# A nanobody against a Peregrinibacteria thioredoxin-like domain

The starting design is a 126-residue nanobody (VHH) that rests mainly by its CDR3 loop on the target, a thioredoxin-like fold domain-containing protein from unclassified Candidatus Peregrinibacteria. Every structure and binding outcome here is computed, and none comes from an assay.

Target sequence: MTTFEVISADCPLCRTTLKTLRSAIEKRGCGCKVVEHRCQGDECCEPAKSHDVKAVPTVIRDGKTVHVGKLTQQEAEALLPSR

Starting nanobody: QVQLQESGGGLVQAGGSLRLSCAASERTLSNYFVGWFRQGPGKEREFAAAISWDGDDTYYADSVKGRFTISRDNDKNTVYLQMNSLKPDDTAVYYCAANRTTENGFFAFSRAYDYWGQGTQVTVSS

Folding the sequences together gives this model.
């Protein structure tokens, strides 16, 4: 089972990225899991610190950063595991 | 290297306005993401506003949205923070920060910024 972690803050770009990633997962039907880690102000969540995340949104797949910033539908589909 | 200089702080009555300036010494800042952070008495430093160096994207904390406007003057290599409808809760030291970015994203955390100004005090009296 593939797990995506999305490091986010309170911003429209982060909300759009989560929506796009979840849409791609649903279309593929991969059973992939998405976990959002929302940082508040400068109190970064532990996943943001451990991955040295400096910009949001950041997409982490199975413990590795795979995308930073705005995520297109095509990019989201490319991040999913092979069938 | 980038040196940042804030100005425009001071004492203002609630409901008033101030404009902060953040001037950079080098034209190399043209690829820098610029943000304003603030730290009130007894509070953690918090994000206030940010602007991409091309100006296409602006970001605001919910606490200041609709009252603060970030902008820049490309010819002067300067970023401005227009603060309107000021409240006592806006009292803080305001810091300008910059990060040279090759990434596509919003730099929400102070640790992501490499260059910082000295800070300018804004005090809002009732």
């Amino acid at each position: 089972m593939t797990t995506f972690e999305v490091i986010s803050a309170d911003c429209p770009l982060c909300r759009t990225t989560l929506k796009t990633l979840r849409s791609a997962i649903e279309k593929r039907g991969c059973g992939c899991k998405v976990v959002e880690h929302r940082c508040q102000g400068d109190e970064c969540c532990e996943p943001a610190k451990s991955h040295d995340v400096k910009a949001v949104p950041t997409v982490i797949r199975d413990g590795k950063t795979v995308h930073v910033g705005k995520l297109t539908q095509q990019e989201a589909e490319a991040l999913l595991p092979s069938r | 290297q980038v040196q940042l200089q804030e100005s425009g702080g001071g004492l203002v009555q609630a409901g008033g306005s101030l404009r902060l300036s953040c001037a950079a010494s080098e034209r190399t800042l043209s690829n820098y993401f610029v943000g304003w952070f603030r730290q009130g008495p007894g509070k953690e430093r918090e994000f206030a506003a940010a602007i991409s160096w091309d100006g296409d994207d602006t970001y605001y904390a919910d606490s200041v949205k609709g009252r603060f406007t970030i902008s820049r003057d490309n010819d002067k290599n300067t970023v401005y923070l227009q603060m309107n409808s000021l409240k006592p809760d806006d009292t803080a030291v305001y810091y300008c920060a910059a990060n040279r970015t090759t990434e596509n994203g919003f730099f929400a955390f102070s640790r992501a910024y490499d260059y910082w100004g000295q800070g300018t005090q804004v005090t809002v009296s009732s």

Numbering runs sequentially along each chain, not by an antibody scheme. In CDR3, Phe106 pairs its backbone with that of target Val56 and lies against target Cys11 and Val56. Phe107 covers target Lys54 and Ala55, Phe109 meets target Cys39, Cys44, Lys54 and Val56, and Ala112 also touches that lysine. Ser110 hydrogen-bonds to target Asp42, while Arg111 bonds to the backbone of target Ala48 and Val53 and forms a salt bridge with target Asp52. The framework's Glu44 and Asp62 sit near like charges, target Glu43 and Asp10.

Each variant is made from the best design so far, the incumbent, and compared with it.

## 1. N104L + G105Q + F109Y + R111Y

The N104L + G105Q + F109Y + R111Y variant's predicted affinity for the target decreases. It has no reliable pose, so its new contacts are unknown. Asn104 and Gly105 only graze the target, whereas Phe109 and Arg111 are well engaged. Adding a hydroxyl to the first of these and removing the second's charge may be costly, but the four effects cannot be separated. The starting design stays.

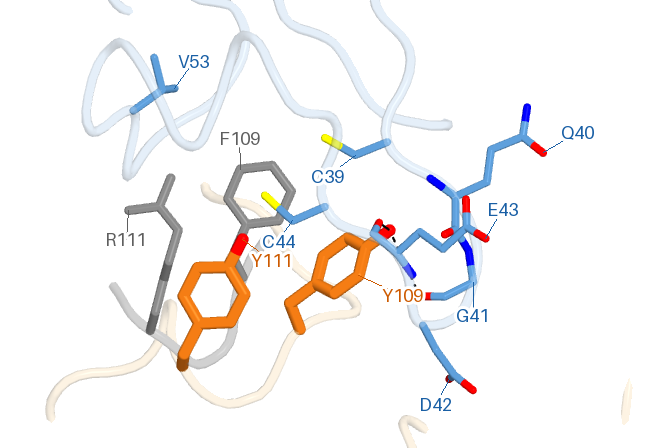
F109Y and R111Y near target Cys39, Asp42, Cys44 and Val53, with old side chains gray, new ones orange and target residues blue. Throughout, dashed lines are the polar contacts of just the one model drawn; the description keeps to bonds found in a majority of the models.

## 2. R100K + N104D + G105A + A108I

With R100K + N104D + G105A + A108I, the binder is predicted to hold the target more tightly. Ala108 hardly reaches the surface, but Ile108 rests against target Cys39, Gln40, Gly41 and Val56. Asp104 gains a backbone hydrogen bond with target Lys70. Ala105 remains peripheral, and position 100 has no lasting contact either way.

Nearby, Tyr59 in CDR2 picks up target Cys11, and Phe106 shifts from target Val56 toward Leu13. The added hydrophobic packing and backbone bond are plausible contributors, though neither is isolated. All four substitutions carry forward.

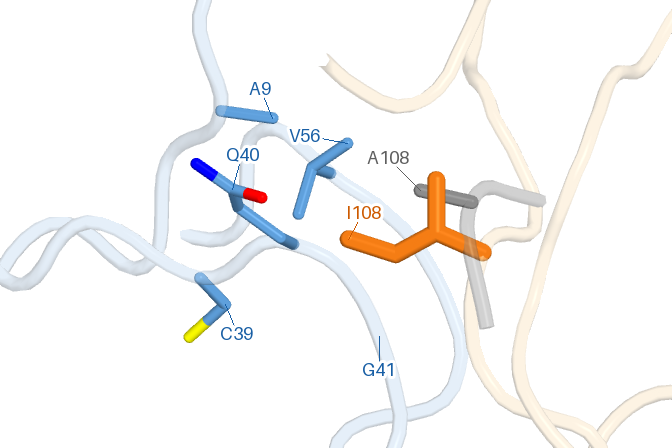
A108I among target Ala9, Cys39, Gln40, Gly41 and Val56.

## 3. F106L

The computed effect of F106L on binding is positive. Leu106 keeps the backbone bond to target Val56 and the contact with Cys11, and its side chain lies against Val56 where the ring met Leu13. Phe109 also gains target Ala55. A smaller, flexible hydrophobe probably fits this spot better than a rigid ring. This variant becomes the incumbent.

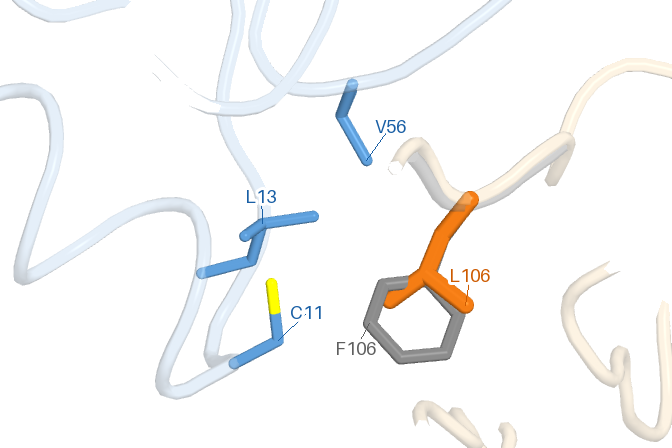
F106L beside target Cys11, Leu13 and Val56.

## 4. Y59M + L106V + F107Y + F109N

The Y59M + L106V + F107Y + F109N change greatly decreases the binder's modelled affinity. Phe109 spans target Cys39, Gly41, Ala48 and the stretch from Val53 to Val56, but small, polar Asn109 touches only Lys54. Val106 keeps the backbone bond yet loses its side-chain packing.

Met59 and Tyr107 preserve their predecessors' contacts, and Asp104 even gains a salt bridge with target Lys70. Lost hydrophobic burial at 106 and 109 seems to outweigh that gain. The incumbent stands.

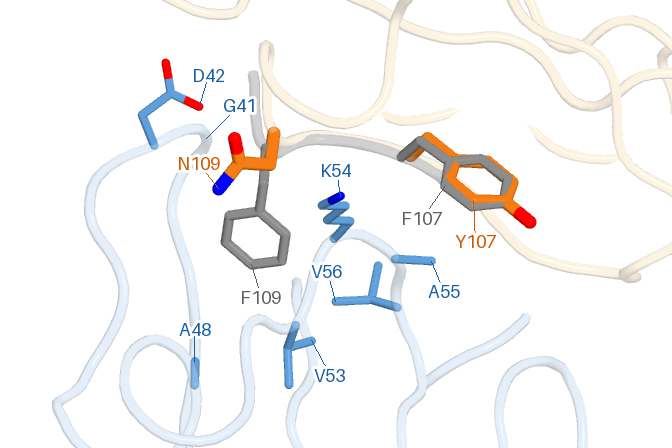
F109N and F107Y near target Gly41, Val53, Lys54, Ala55 and Val56.

## 5. F33G + T102R

What F33G + T102R does is boost predicted binding. Neither position 33 in CDR1 nor 102 in CDR3 touches the target consistently, before or after. Elsewhere, Asp57 in CDR2 gains target Leu13, and Phe109 loses target Ala55. These contacts do not explain the improvement, although removing a ring might let the loops settle differently. Both substitutions are kept.

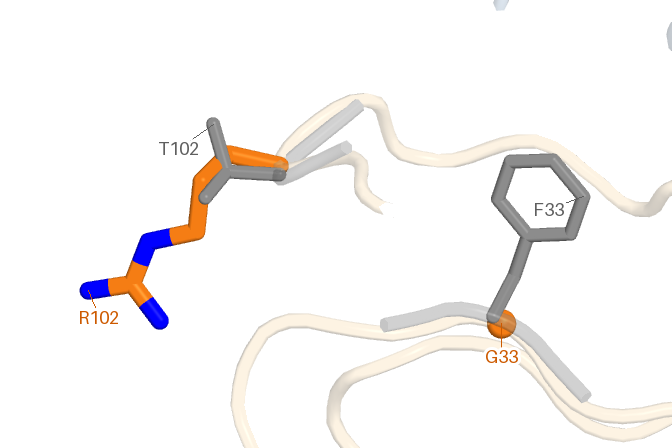
F33G and T102R, with no target residue close enough to be drawn.

## 6. A105I + F107L + F109H + S110I

Were the binder to take on A105I + F107L + F109H + S110I, the expected result would be a large loss of binding. No dependable pose emerges. Histidine puts a polar ring in Phe109's largely nonpolar site, and isoleucine lacks the hydroxyl Ser110 offers target Asp42. Ile105 adds bulk near the target's Val56, and Leu107 replaces the ring over its Ala55. The cause is unresolved, and the incumbent stays.

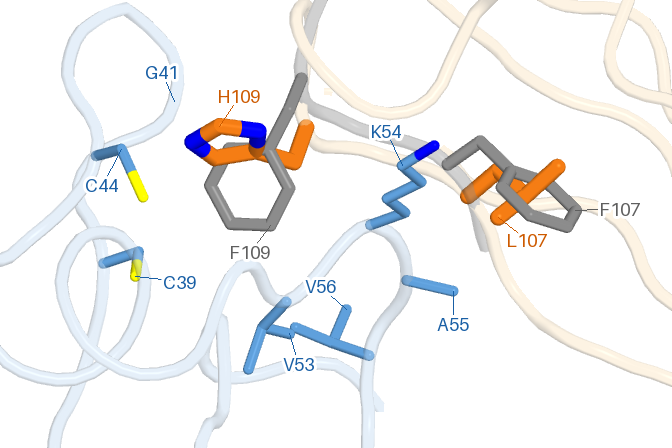
F109H and F107L near target Cys39, Cys44, Lys54, Ala55 and Val56.

## 7. Y59R + D104T + A105N + F109V

The Y59R + D104T + A105N + F109V variant's computed affinity decreases sharply. Again the complex cannot be placed with confidence. Valine is hydrophobic but probably too short to cover Phe109's site. The variant also replaces Tyr59, which lies over target Ala9, Asp10 and Cys11, and alters the loop beside target Lys70, so the loss may have several sources. Nothing carries forward.

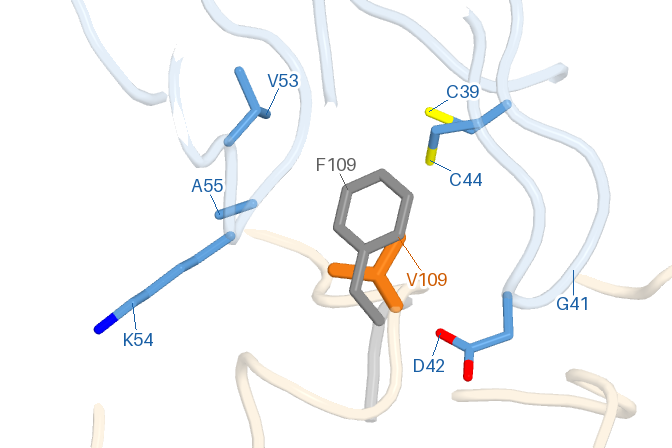
F109V near target Cys39, Gly41, Cys44, Val53 and Lys54.

## 8. Y59R + D104T + L106M + F109Y

With Y59R + D104T + L106M + F109Y, the binder is predicted to bind far more loosely. Its pose is too uncertain to interpret. Met106 and Tyr109 look conservative, but tyrosine's hydroxyl needs room and a polar partner, which the site between target Cys39 and Val53 may not supply. Y59R and D104T, shared with the previous variant, could equally be responsible. The incumbent holds.

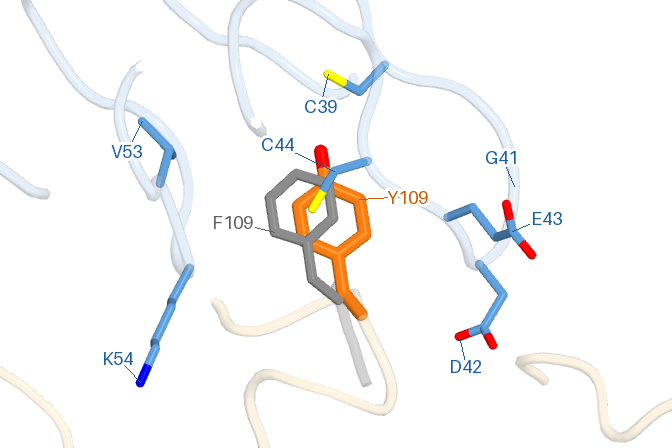
F109Y near target Cys39, Gly41, Cys44, Val53 and Lys54.

## 9. Y59R + L106N

The modelled effect of Y59R + L106N on binding is strongly negative. Arg59 keeps target Cys11 but gives up Ala9 and Asp10, forming no salt bridge with that aspartate. Asn106 retains the backbone bond to target Val56 while losing leucine's contact with Cys11. Phe109 is unchanged, so the result suggests that nonpolar cover around target Cys11 matters in its own right. Neither substitution is kept.

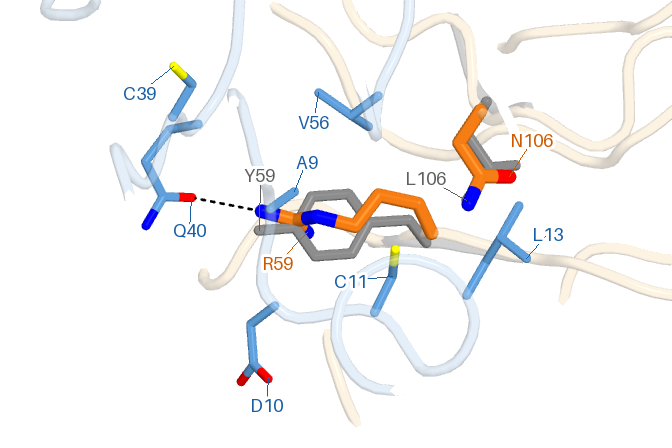
Y59R and L106N around target Ala9, Asp10, Cys11 and Val56.

## 10. E103K + D104Y + F107L

The E103K + D104Y + F107L change increases the binder's predicted affinity. Tyr104 keeps the backbone bond with target Lys70 and adds packing against both Lys70 and Leu13, as a ring can against aliphatic side chains. Leu106 now meets target Leu13 too.

Leu107 covers target Ala55 as phenylalanine did, and Lys103 loses glutamate's faint contact with target Val68. The new packing is the likeliest explanation, though no variant tests D104Y alone. This becomes the incumbent.

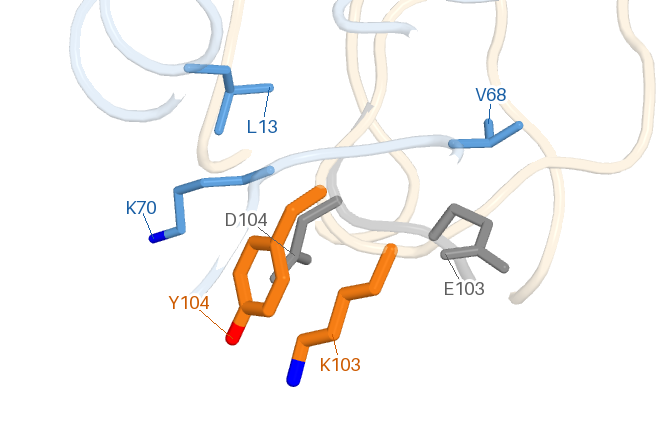
D104Y and E103K near target Leu13, Val68 and Lys70.

## 11. D57N + R111F

What D57N + R111F does is leave computed binding about as it was. Asn57 touches target Leu13 just as aspartate does. Arg111, by now without its salt bridge, bonds to the backbone of target Ala48 and Val53 and leans on Lys49. Phe111 trades those bonds for packing on target Ala48 and Lys49, apparently an even exchange. The incumbent stays.

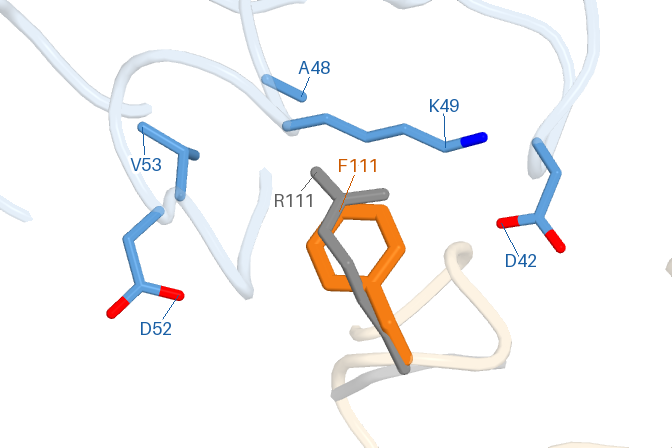
R111F near target Ala48, Lys49, Asp52 and Val53.

## 12. L106F + I108Y

Were the binder to take on L106F + I108Y, the result would be a large predicted loss of binding. Phe106 touches target Val56 instead of Leu13. Tyr108 gains target Ala9 and a hydrogen bond to the Gly41 backbone, but loses Cys39.

Farther out, framework Phe47 leaves target Gly41, Asp57 leaves target Leu13, Tyr59 leaves target Ala9, and Asp62 nears the like charge of target Asp10. The two rings may wedge the binder out of position. Both are dropped.

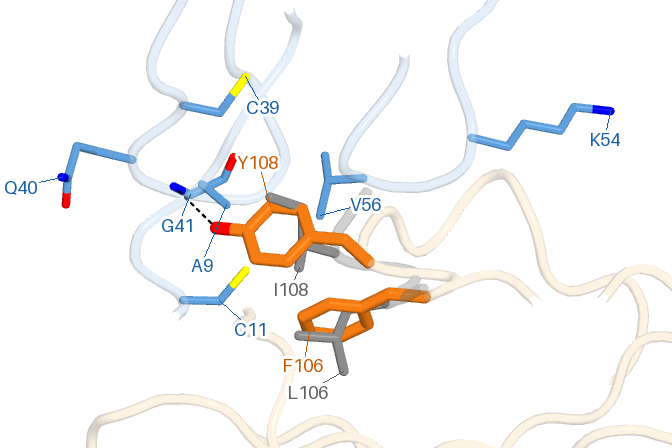
I108Y and L106F among target Ala9, Cys11, Cys39, Gly41 and Val56.

## 13. S110H

The S110H variant's modelled affinity decreases. Like serine, His110 hydrogen-bonds to target Asp42 through both backbone and side chain, and it adds packing there. The contacts therefore do not account for the decline, though a compact donor may simply fit more easily. Ser110 stays.

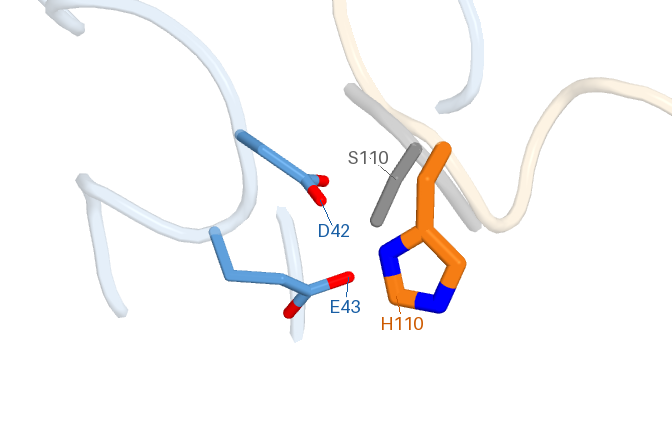
S110H beside target Asp42 and Glu43.

## 14. L106I + L107F

With L106I + L107F, the binder is expected to bind more loosely. Ile106 keeps the backbone bond and touches target Val56, but loses Cys11 and Leu13. Phe107 adds target Lys54 to Ala55. Tyr59 rearranges and Ile108 gains target Gln40, while Phe47 loses target Gly41 and Tyr104 stops packing against target Lys70. Isoleucine matches leucine in size, so branching close to the backbone may be the difficulty. The incumbent remains.

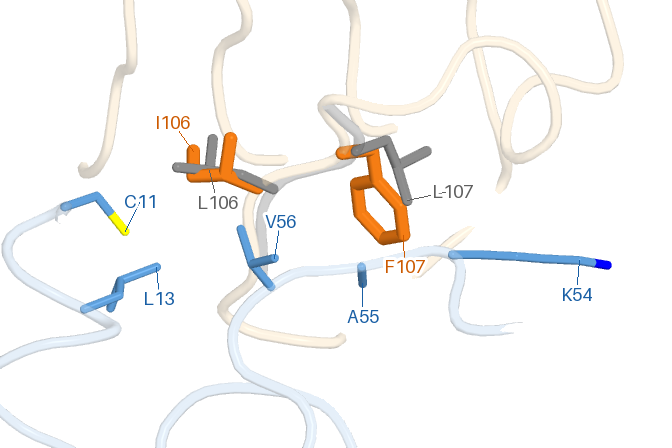
L106I and L107F near target Cys11, Leu13, Lys54, Ala55 and Val56.

## 15. Y104F + L106A + L107K

The predicted effect of Y104F + L106A + L107K on binding is strongly negative. Phe104 reproduces tyrosine's contacts, and Lys107 still touches target Ala55. Ala106 keeps only the backbone bond, leaving target Cys11 and Leu13, and supporting contacts from Phe47, Asp57 and Tyr59 fall away. The vacated space is a likely cause, though a positive charge near target Lys54 may add to it. None of the three is kept.

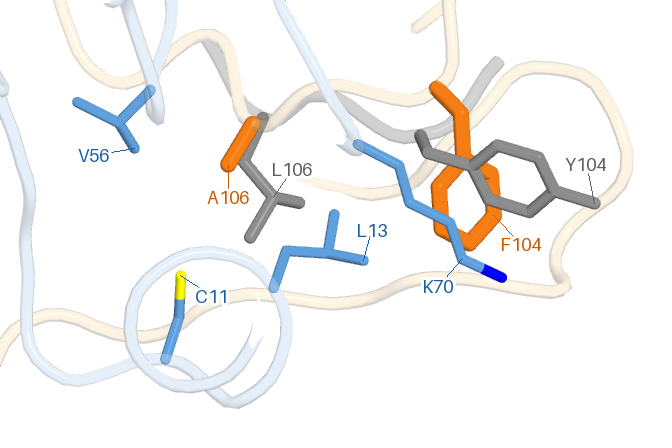
Y104F and L106A near target Cys11, Leu13, Val56 and Lys70.

## 16. L107R

The L107R change decreases the binder's computed affinity. Arginine meets target Ala55 as leucine does, but Tyr104 loses its packing on target Lys70. The new charge gains no salt bridge and sits near target Lys54, which suggests this position prefers an uncharged side chain. Leu107 stays.

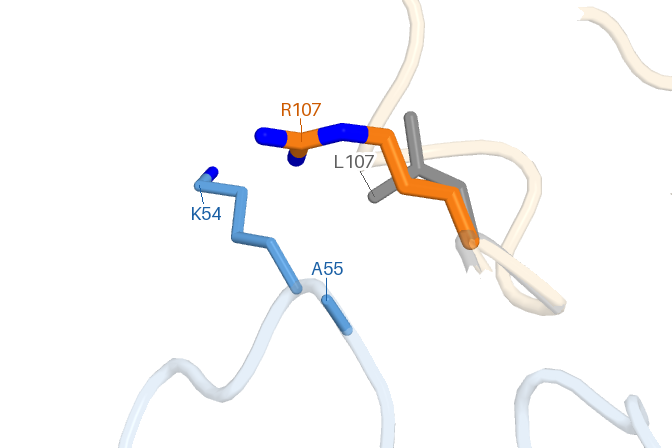
L107R beside target Lys54 and Ala55.

## 17. D57S + Y59D + R102Q + F109I

What D57S + Y59D + R102Q + F109I does is greatly reduce predicted binding. Ile109 touches only target Gly41 and Asp42, abandoning most of phenylalanine's site, and Ile108 loses target Gly41. Asp59 scarcely reaches the target loop that tyrosine covers. In the incumbent, Arg102 now bonds to the backbone of target Val68, and Gln102 keeps only the packing there. Ser57 still meets target Leu13. Losing both rings probably dominates, and the incumbent stands.

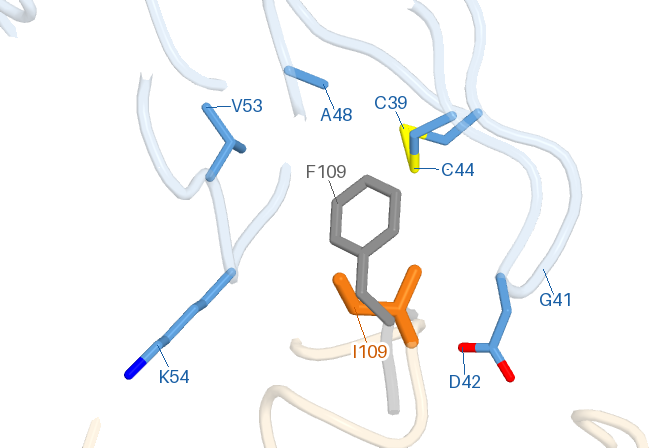
F109I near target Cys39, Gly41, Asp42, Val53 and Lys54.

## 18. G33F + R102T + A105G + L106F

Were the binder to take on G33F + R102T + A105G + L106F, the modelled result would be a large loss of binding. All four restore starting residues. Thr102 loses target Val68 and Phe106 loses target Leu13, while Gly105 remains marginal and Phe33 has no stable contact. Phe47, Asp57 and Tyr59 shed contacts, and the binder's Glu44 again approaches target Glu43. The outcome agrees with the earlier gains without apportioning them. The incumbent stays.

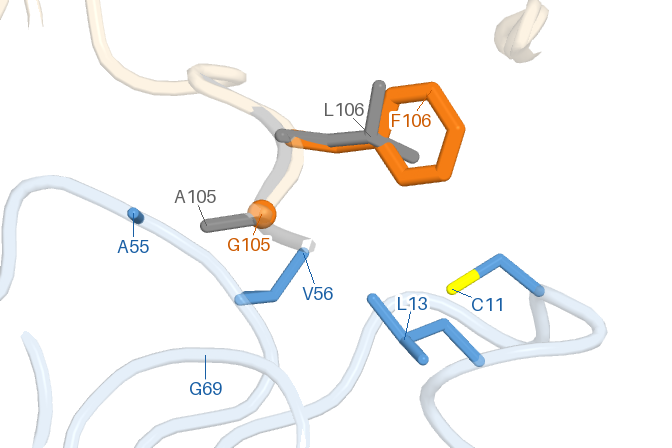
L106F and A105G near target Cys11, Leu13, Ala55, Val56 and Gly69.

## The resulting design

The best design is variant 10, which has a confidently modelled interface and is predicted to bind far better than the start. It carries F33G + R100K + T102R + E103K + N104Y + G105A + F106L + F107L + A108I.

Final nanobody: QVQLQESGGGLVQAGGSLRLSCAASERTLSNYGVGWFRQGPGKEREFAAAISWDGDDTYYADSVKGRFTISRDNDKNTVYLQMNSLKPDDTAVYYCAANKTRKYALLIFSRAYDYWGQGTQVTVSS

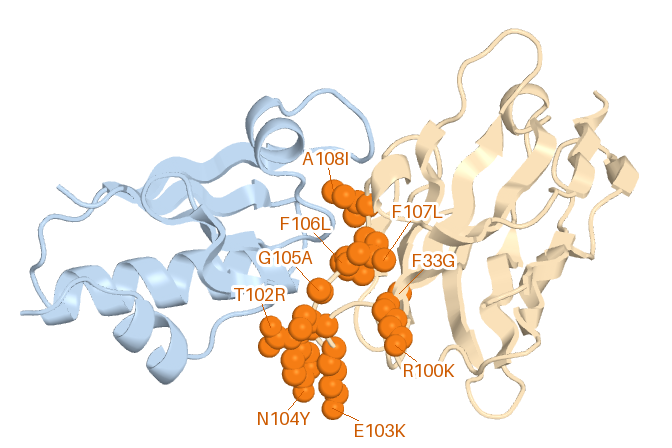
The whole final complex, with the target pale blue, the binder pale orange and side chains that differ from the start as orange spheres.

## What this target wants

The predictions favor a hydrophobic CDR3 secured by backbone bonds from binder position 104 to target Lys70 and from 106 to target Val56. Leucine at 106, against target Cys11 and Leu13, is the best-supported choice: it beats phenylalanine directly, and shorter, polar or beta-branched replacements appear only in variants with weaker predicted binding. Phe109 should stay between target Cys39 and the Val53 to Val56 loop. Every variant replacing it fares worse, although none changes it alone.

Around that core, the models favor an uncharged hydrophobe at 107 and a small hydrogen-bond donor at 110 for target Asp42. With less direct support, they favor Ile108, a ring at 104 over target Leu13 and Lys70, Tyr59 over target Ala9 and Asp10, and Arg102 reaching target Val68. Gly33 accompanies a gain that its contacts leave unexplained, and positions 57 and 111 appear to allow some latitude.

The predictions argue against positive charge at 107, histidine at 110, rings at both 106 and 108, and trading core packing for polar contacts. An added hydrogen bond or salt bridge is not enough here when the hydrophobic fit deteriorates.